The binder initially covered a surface where exposed lysines and arginines lay beside a partly hydrophobic set of strands. This surface belonged to the target, a Phage-Barnase-EndoU-ColicinE5/D-RelE like nuclease 3 domain-containing protein from Campylobacterales.

Target: MVNVQVNVYYRIGSQLNNGASMEELTKEEICIFVEKSITDRQYNDELLFLLPSKTIQRVKETLYFDLNSYQGVISSHSVRHVKKRHPDDLLYICEILEIIQKFSKVQKSITKDQKTGATLVSLEFYKKYDNETVKLVKLKVHREKRLELKTIFIKD

Starting design, a helical minibinder of 82 residues: NRLAHFPPELQERFEARLERLRAAGLLDDDPDDRAEAIRDAQESALMERYFREFRAEGGQAESVLDFLATPRGEEFWFGKYN

A model of the two together, with the target as the first chain:
Amino acid sequence: MVNVQVNVYYRIGSQLNNGASMEELTKEEICIFVEKSITDRQYNDELLFLLPSKTIQRVKETLYFDLNSYQGVISSHSVRHVKKRHPDDLLYICEILEIIQKFSKVQKSITKDQKTGATLVSLEFYKKYDNETVKLVKLKVHREKRLELKTIFIKD
Amino acid sequence: NRLAHFPPELQERFEARLERLRAAGLLDDDPDDRAEAIRDAQESALMERYFREFRAEGGQAESVLDFLATPRGEEFWFGKYN
């Protein structure tokens, strides 16, 4: 099997970069990562991003959980999970930064996966839109101070 | 293997859990689902280790979920001690 080369490099979440590019992960960069993840099943990479200051502030105010020094993570595995389970909602991954800044509700979720028995710790961000559509972003909370996309979909 | 530094009994519990899921047809052959299940199981095993340590020190919690809601559990899980 021939592996497709990944042409997009991570420059975020590392101390190696120019610094100037670290603050401006764009919707376009996320969408490129999503497209690469779904077109090449051998693409196994992570997109790291800085959490918006508004996200850190509002989560601290709401949940008393300090996200300072946490990194956001979108893995190619998580993108393909969303494609498999919620294909119509896939491109909403590109809006993750907007959703986690402008959410109407955020909550901590500590649950047991009924299928696997694993304990999952997550933050769930809900964004309500004028048409009563609610987008949910679920981010797994990892001990290494990473918030990793678990899923995203529209709640009706 | 992220479980290599855990006590052998935790590794055995993790592997036994995965085998039961596989035998019941609850783990499919999708590599993405399998990778996620492995990562979740590894983290769950780490939570179980810290829960057991908490109990051995006299901590009061009846389950891993209860432990994770304590201040000590929040510090372990959110990496405040690392």

Every structure described here, and every gain, loss or tie, was estimated by computation rather than measured.

## Variant 1

The predicted affinity of the p.Asp32Lys variant was far lower than that of the running best, then the starting design. In the binder's second helix, Asp32 had formed salt bridges with target Arg41 and Arg80 and a hydrogen bond with target His77. The variant could not be placed reliably, plausibly because lysine brought positive charge to a basic patch.

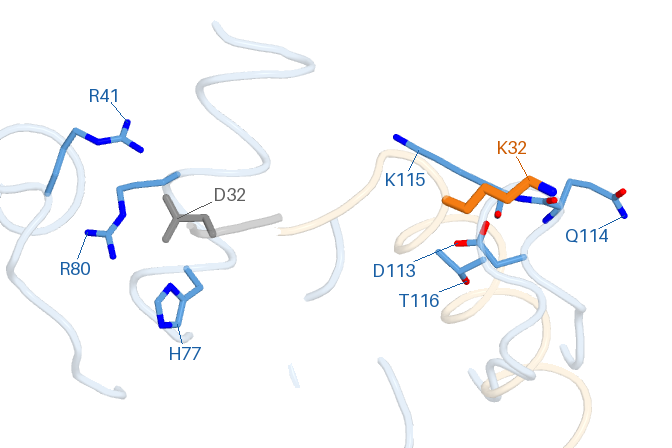
p.Asp32Lys overlaid on the earlier pose (old side chain gray, new orange), with target residues including Arg41, His77 and Arg80 in blue. These views use one predicted model apiece and draw its polar contacts as dashes; some don't hold up in repeat predictions, and the text doesn't count them.

## Variant 2

Judged against the running best, the p.Asp32Glu variant's modelled hold was looser. Glutamate retained target His77 and Arg80 but lost Arg41, and the binder shifted. Since charge was conserved, side-chain length probably mattered too.

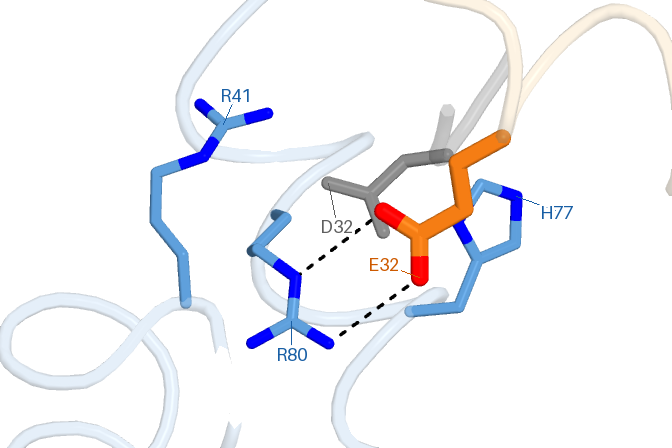
p.Asp32Glu with target Arg41, His77 and Arg80.

## Variant 3

The computed binding call for p.Trp77Val was essentially no change, and it was not kept. This fourth-helix position traded packing against target His142 for Val121. The binder shifted, gaining contacts near its N-terminus while its Asp30 lost salt bridges, changes that may have offset each other.

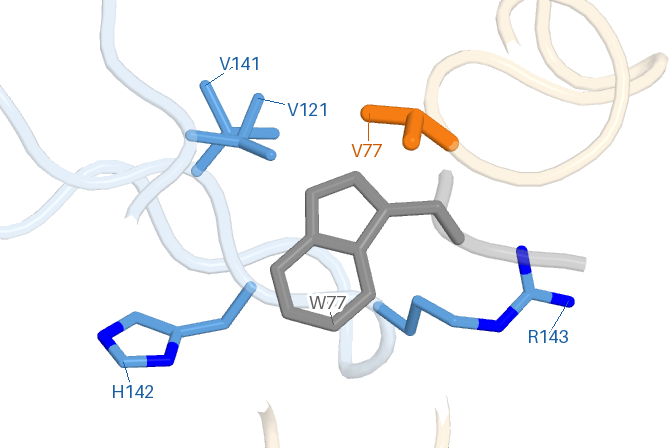
p.Trp77Val with target Val121, Val141, His142 and Arg143.

## Variant 4

Taken as a set, p.Asp32Glu + p.Tyr50Trp + p.Phe76Ser was predicted to disfavor binding. Binder Tyr50 had grazed target Arg143, to which binder Phe76 made a backbone hydrogen bond. No dependable arrangement emerged. The Asp32 replacement had already fared worse alone, so the roles of the other two remained unclear.

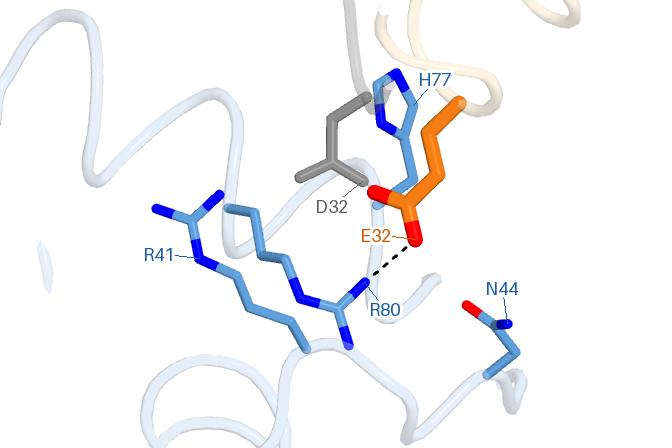
p.Asp32Glu with target Arg41, Asn44, His77 and Arg80.

## Variant 5

The p.Asp33Asn + p.Glu36Asp + p.Gly79Glu variant's expected affinity was lower than that of the running best. In the second helix, Asp33 had paired with target Lys84, and Glu36 with target Lys140 and Lys150; binder Gly79 had no stable partner. Neutralizing one acid and shortening another may have weakened those pairs, but the variant's placement was uncertain and no replacement was isolated.

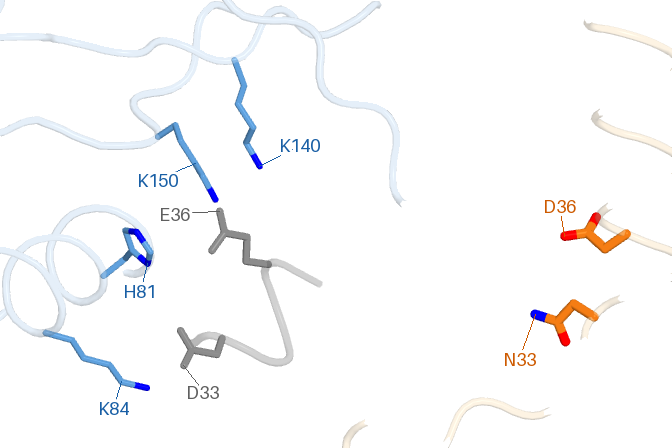
p.Asp33Asn + p.Glu36Asp overlaid on the earlier pose, with target His81, Lys84, Lys140 and Lys150.

## Variant 6

Against the running best, the p.Val64Lys variant's predicted hold was much looser. Val64, in the third helix, had only brushed target Thr119, and the variant had no well-defined pose. The contacts did not explain so large a loss; lysine may have disturbed the binder's own packing.

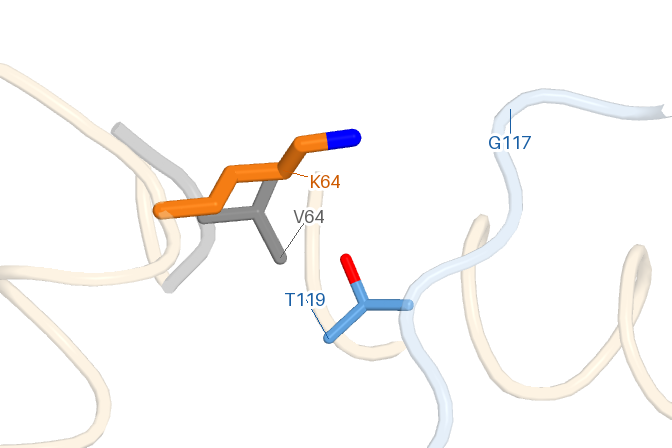
p.Val64Lys with target Gly117 and Thr119.

## Variant 7

For p.Arg39Tyr, the binding prediction was a loss. Arg39, in the second helix, had formed a salt bridge with target Glu148 while lying near the like charge of Lys140. Tyrosine instead packed against and hydrogen-bonded to target His142, apparently too little to repay the lost ion pair.

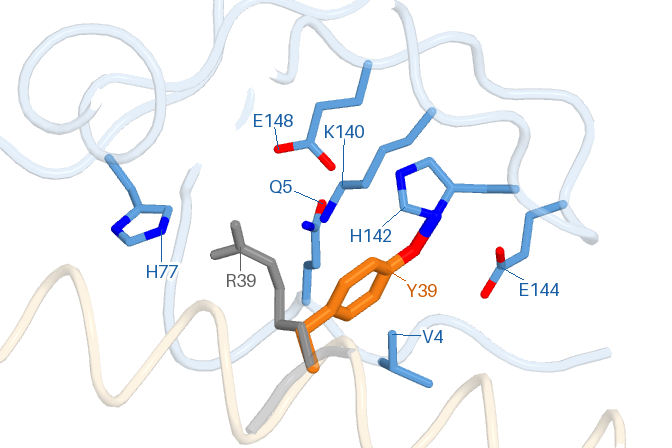
p.Arg39Tyr with target residues including Lys140, His142 and Glu148.

## Variant 8

Taken on its own, p.Leu26Glu was predicted to favor binding, and the variant became the running best. Leu26, in a binder loop, had skimmed target Lys115, whereas glutamate made a backbone hydrogen bond with target Lys83. The binder moved, its Arg2 and Leu3 reaching target Leu91, Tyr92 and Ile154 as its Leu21 and Asp30 lost contacts. The benefit may have come from this repositioning, as the new acid formed no salt bridge.

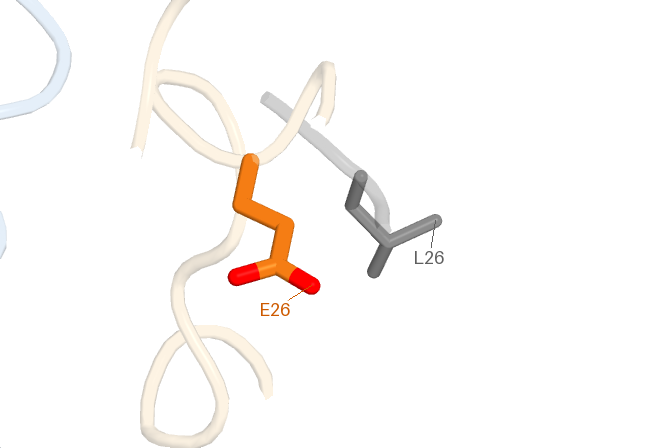
p.Leu26Glu, with the old binder overlaid on the new pose and no target residue near enough to draw.

## Variant 9

The p.Asp40Leu variant's computed affinity was about the same as that of the running best, which was retained. At this second-helix position, leucine gave up a salt bridge with target Lys140, removed a like charge near target Asp113, and packed against target Ala118 and Leu120. These effects plausibly cancelled.

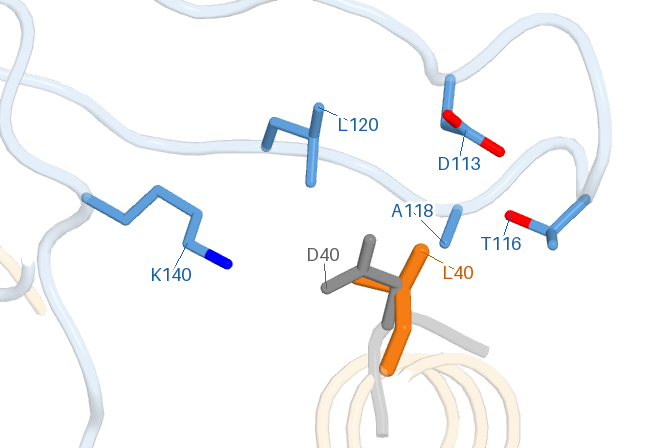
p.Asp40Leu with target Asp113, Thr116, Ala118, Leu120 and Lys140.

## Variant 10

Judged against the running best, the p.Arg17Asn variant's modelled hold was firmer, and the replacement was carried forward. In the first helix, arginine had formed a salt bridge with target Glu35 and a hydrogen bond with Thr39. Asparagine hydrogen-bonded to Glu35 and rested against Thr39, while binder Arg2 exchanged target Ile154 for Tyr129. A compact polar residue seemed to fit this target helix better.

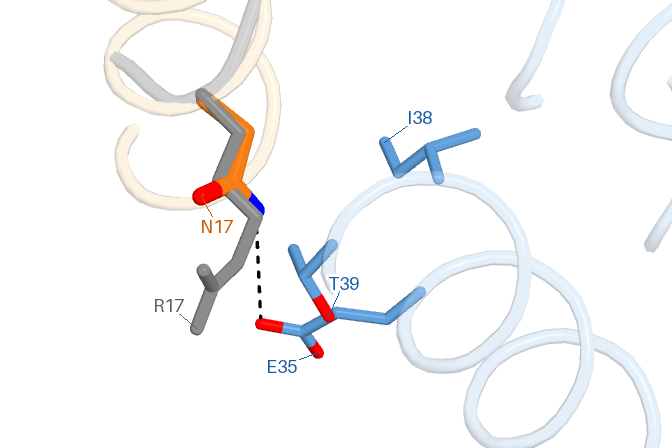
p.Arg17Asn with target Glu35, Ile38 and Thr39.

## Variant 11

The computed binding call for p.His5Tyr was a loss. His5, in the binder's N-terminal loop, had hydrogen-bonded to target Glu95, but the larger tyrosine found no lasting partner. The pose changed and binder Arg2 left target Tyr92 and Tyr129, suggesting that histidine helped anchor this end.

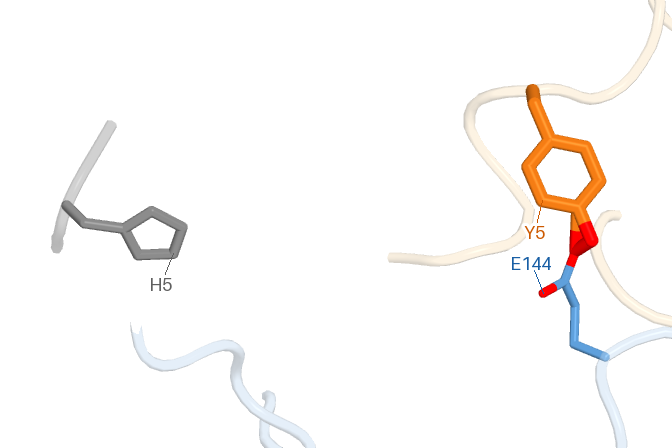
p.His5Tyr, with the old binder overlaid on the new pose and target Glu144 drawn.

## Variant 12

On its own, p.Glu43Asp appeared binding-neutral in the prediction and was not adopted. The shorter acid in the second helix kept its hydrogen bond to target His142 but no longer packed there. It also escaped the like charge of target Glu144, perhaps an even trade.

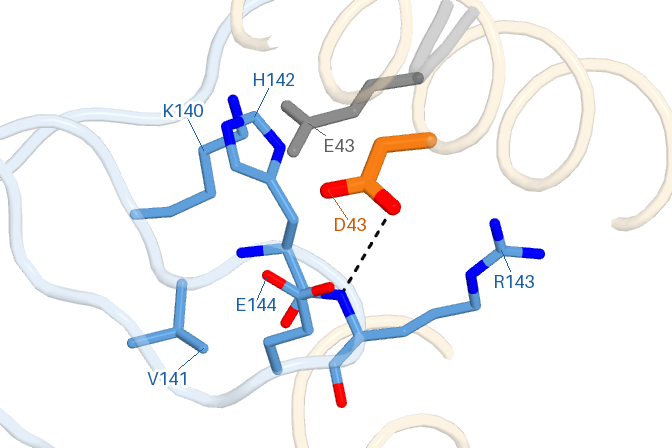
p.Glu43Asp with target residues Lys140 through Glu144.

## Variant 13

The p.Asp33Glu + p.Ala37Glu variant's predicted affinity was higher than that of the running best, and both second-helix replacements were kept. Position 33 preserved its salt bridge with target Lys84. Position 37, previously without a steady partner, packed against target Lys115 and Thr116 and paired with the lysine's charge. That new bridge was a plausible cause, although neither replacement was tested alone.

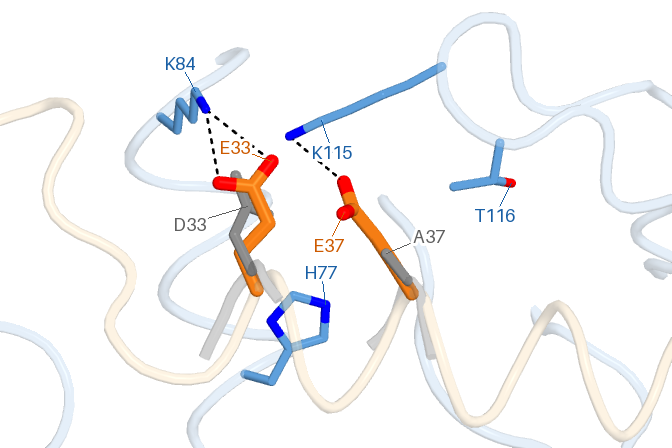
p.Asp33Glu + p.Ala37Glu with target His77, Lys84, Lys115 and Thr116.

## Variant 14

Relative to the running best, the p.Ser44Ala variant's expected hold was looser. Alanine, in the second helix, still lay against target Ala118 and Thr119 but lacked the hydroxyl that had bonded to the Thr119 backbone. That missing hydrogen bond probably contributed.

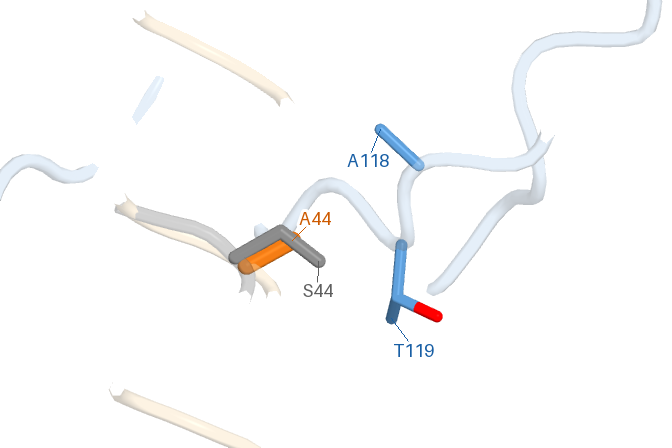
p.Ser44Ala with target Ala118 and Thr119.

## Variant 15

The binding prediction for p.Leu18Ser + p.Arg20Met was a large loss. In the first helix, Leu18 had packed against target Pro87 and Leu90, while Arg20 scarcely reached target Thr39. No trustworthy pose was obtained. Removing leucine's hydrophobic contact seemed the likelier cause, but the two effects were not separated.

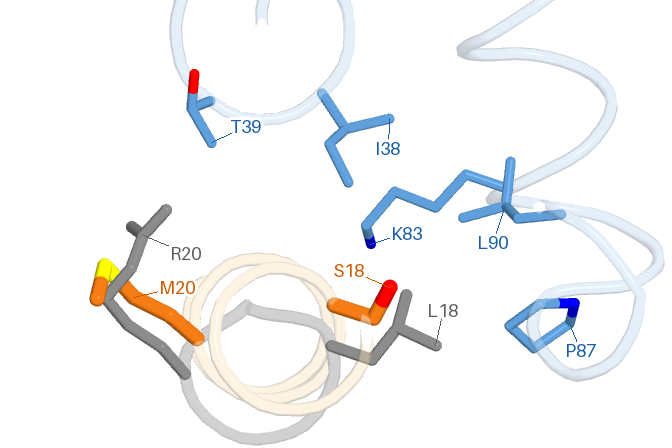
p.Leu18Ser + p.Arg20Met with target Ile38, Thr39, Lys83, Pro87 and Leu90.

## Variant 16

Taken together, p.Met47Gln + p.Leu65Ile + p.Trp77Tyr was predicted to favor binding, and all three were kept. Binder position 47 exchanged packing against target Val121 for a hydrogen bond to the Thr119 backbone. Position 65, formerly in marginal contact with target Lys108, settled against Ile110. Binder Tyr77 retained target Arg143 and added packing with Val121 and Val141 and a backbone hydrogen bond with Tyr70. Although binder Glu43 lost target His142, the set seemed to fit the strands better, with no single replacement shown to be responsible.

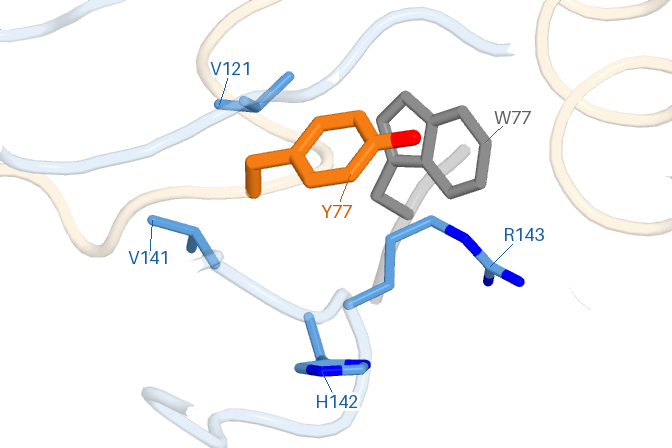
p.Trp77Tyr, with the old binder overlaid on the new pose, beside target Val121, Val141, His142 and Arg143.

## Final design

Variant 16 was the overall best, with far better predicted binding than the start. It carried p.Arg17Asn + p.Leu26Glu + p.Asp33Glu + p.Ala37Glu + p.Met47Gln + p.Leu65Ile + p.Trp77Tyr.

Final sequence: NRLAHFPPELQERFEANLERLRAAGELDDDPDERAEEIRDAQESALQERYFREFRAEGGQAESVIDFLATPRGEEFYFGKYN

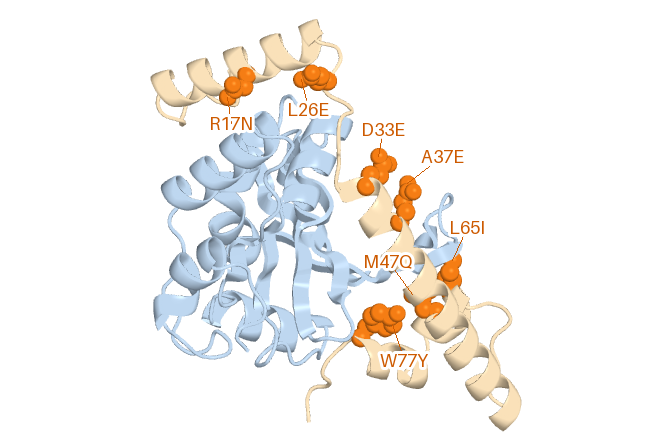
The final complex, with the target pale blue, the binder pale orange and side chains that differ from the start as orange spheres.

The predictions favored acidic binder residues facing the target's basic patch: Asp29 at Arg41, Asp32 at Arg80, Glu33 at Lys84 and Glu37 at Lys115, with binder Glu26 in the preceding loop. Hydrophobic contacts flanked them. Binder Leu3, Phe6, Phe14 and Leu18 covered the target's Pro87 to Tyr92 stretch, while binder Ile65, Leu68, Tyr77 and Phe78 covered the strands around target Ile110, Val121 and Val141. Hydrogen-bonding side chains were preferred at binder positions 5, 17 and 44, although in the final model it was binder Gln47 that bonded to the target's Thr119 backbone. Binder positions 40, 43 and 77 tolerated some change.

The predictions argued against reversing the charge of binder Asp32 or lengthening it, and against tyrosine at 5 or 39, alanine at 44 and lysine at 64. Less certainly, they disfavored a small polar residue at 18 and weakening the acidic contacts at 33 and 36.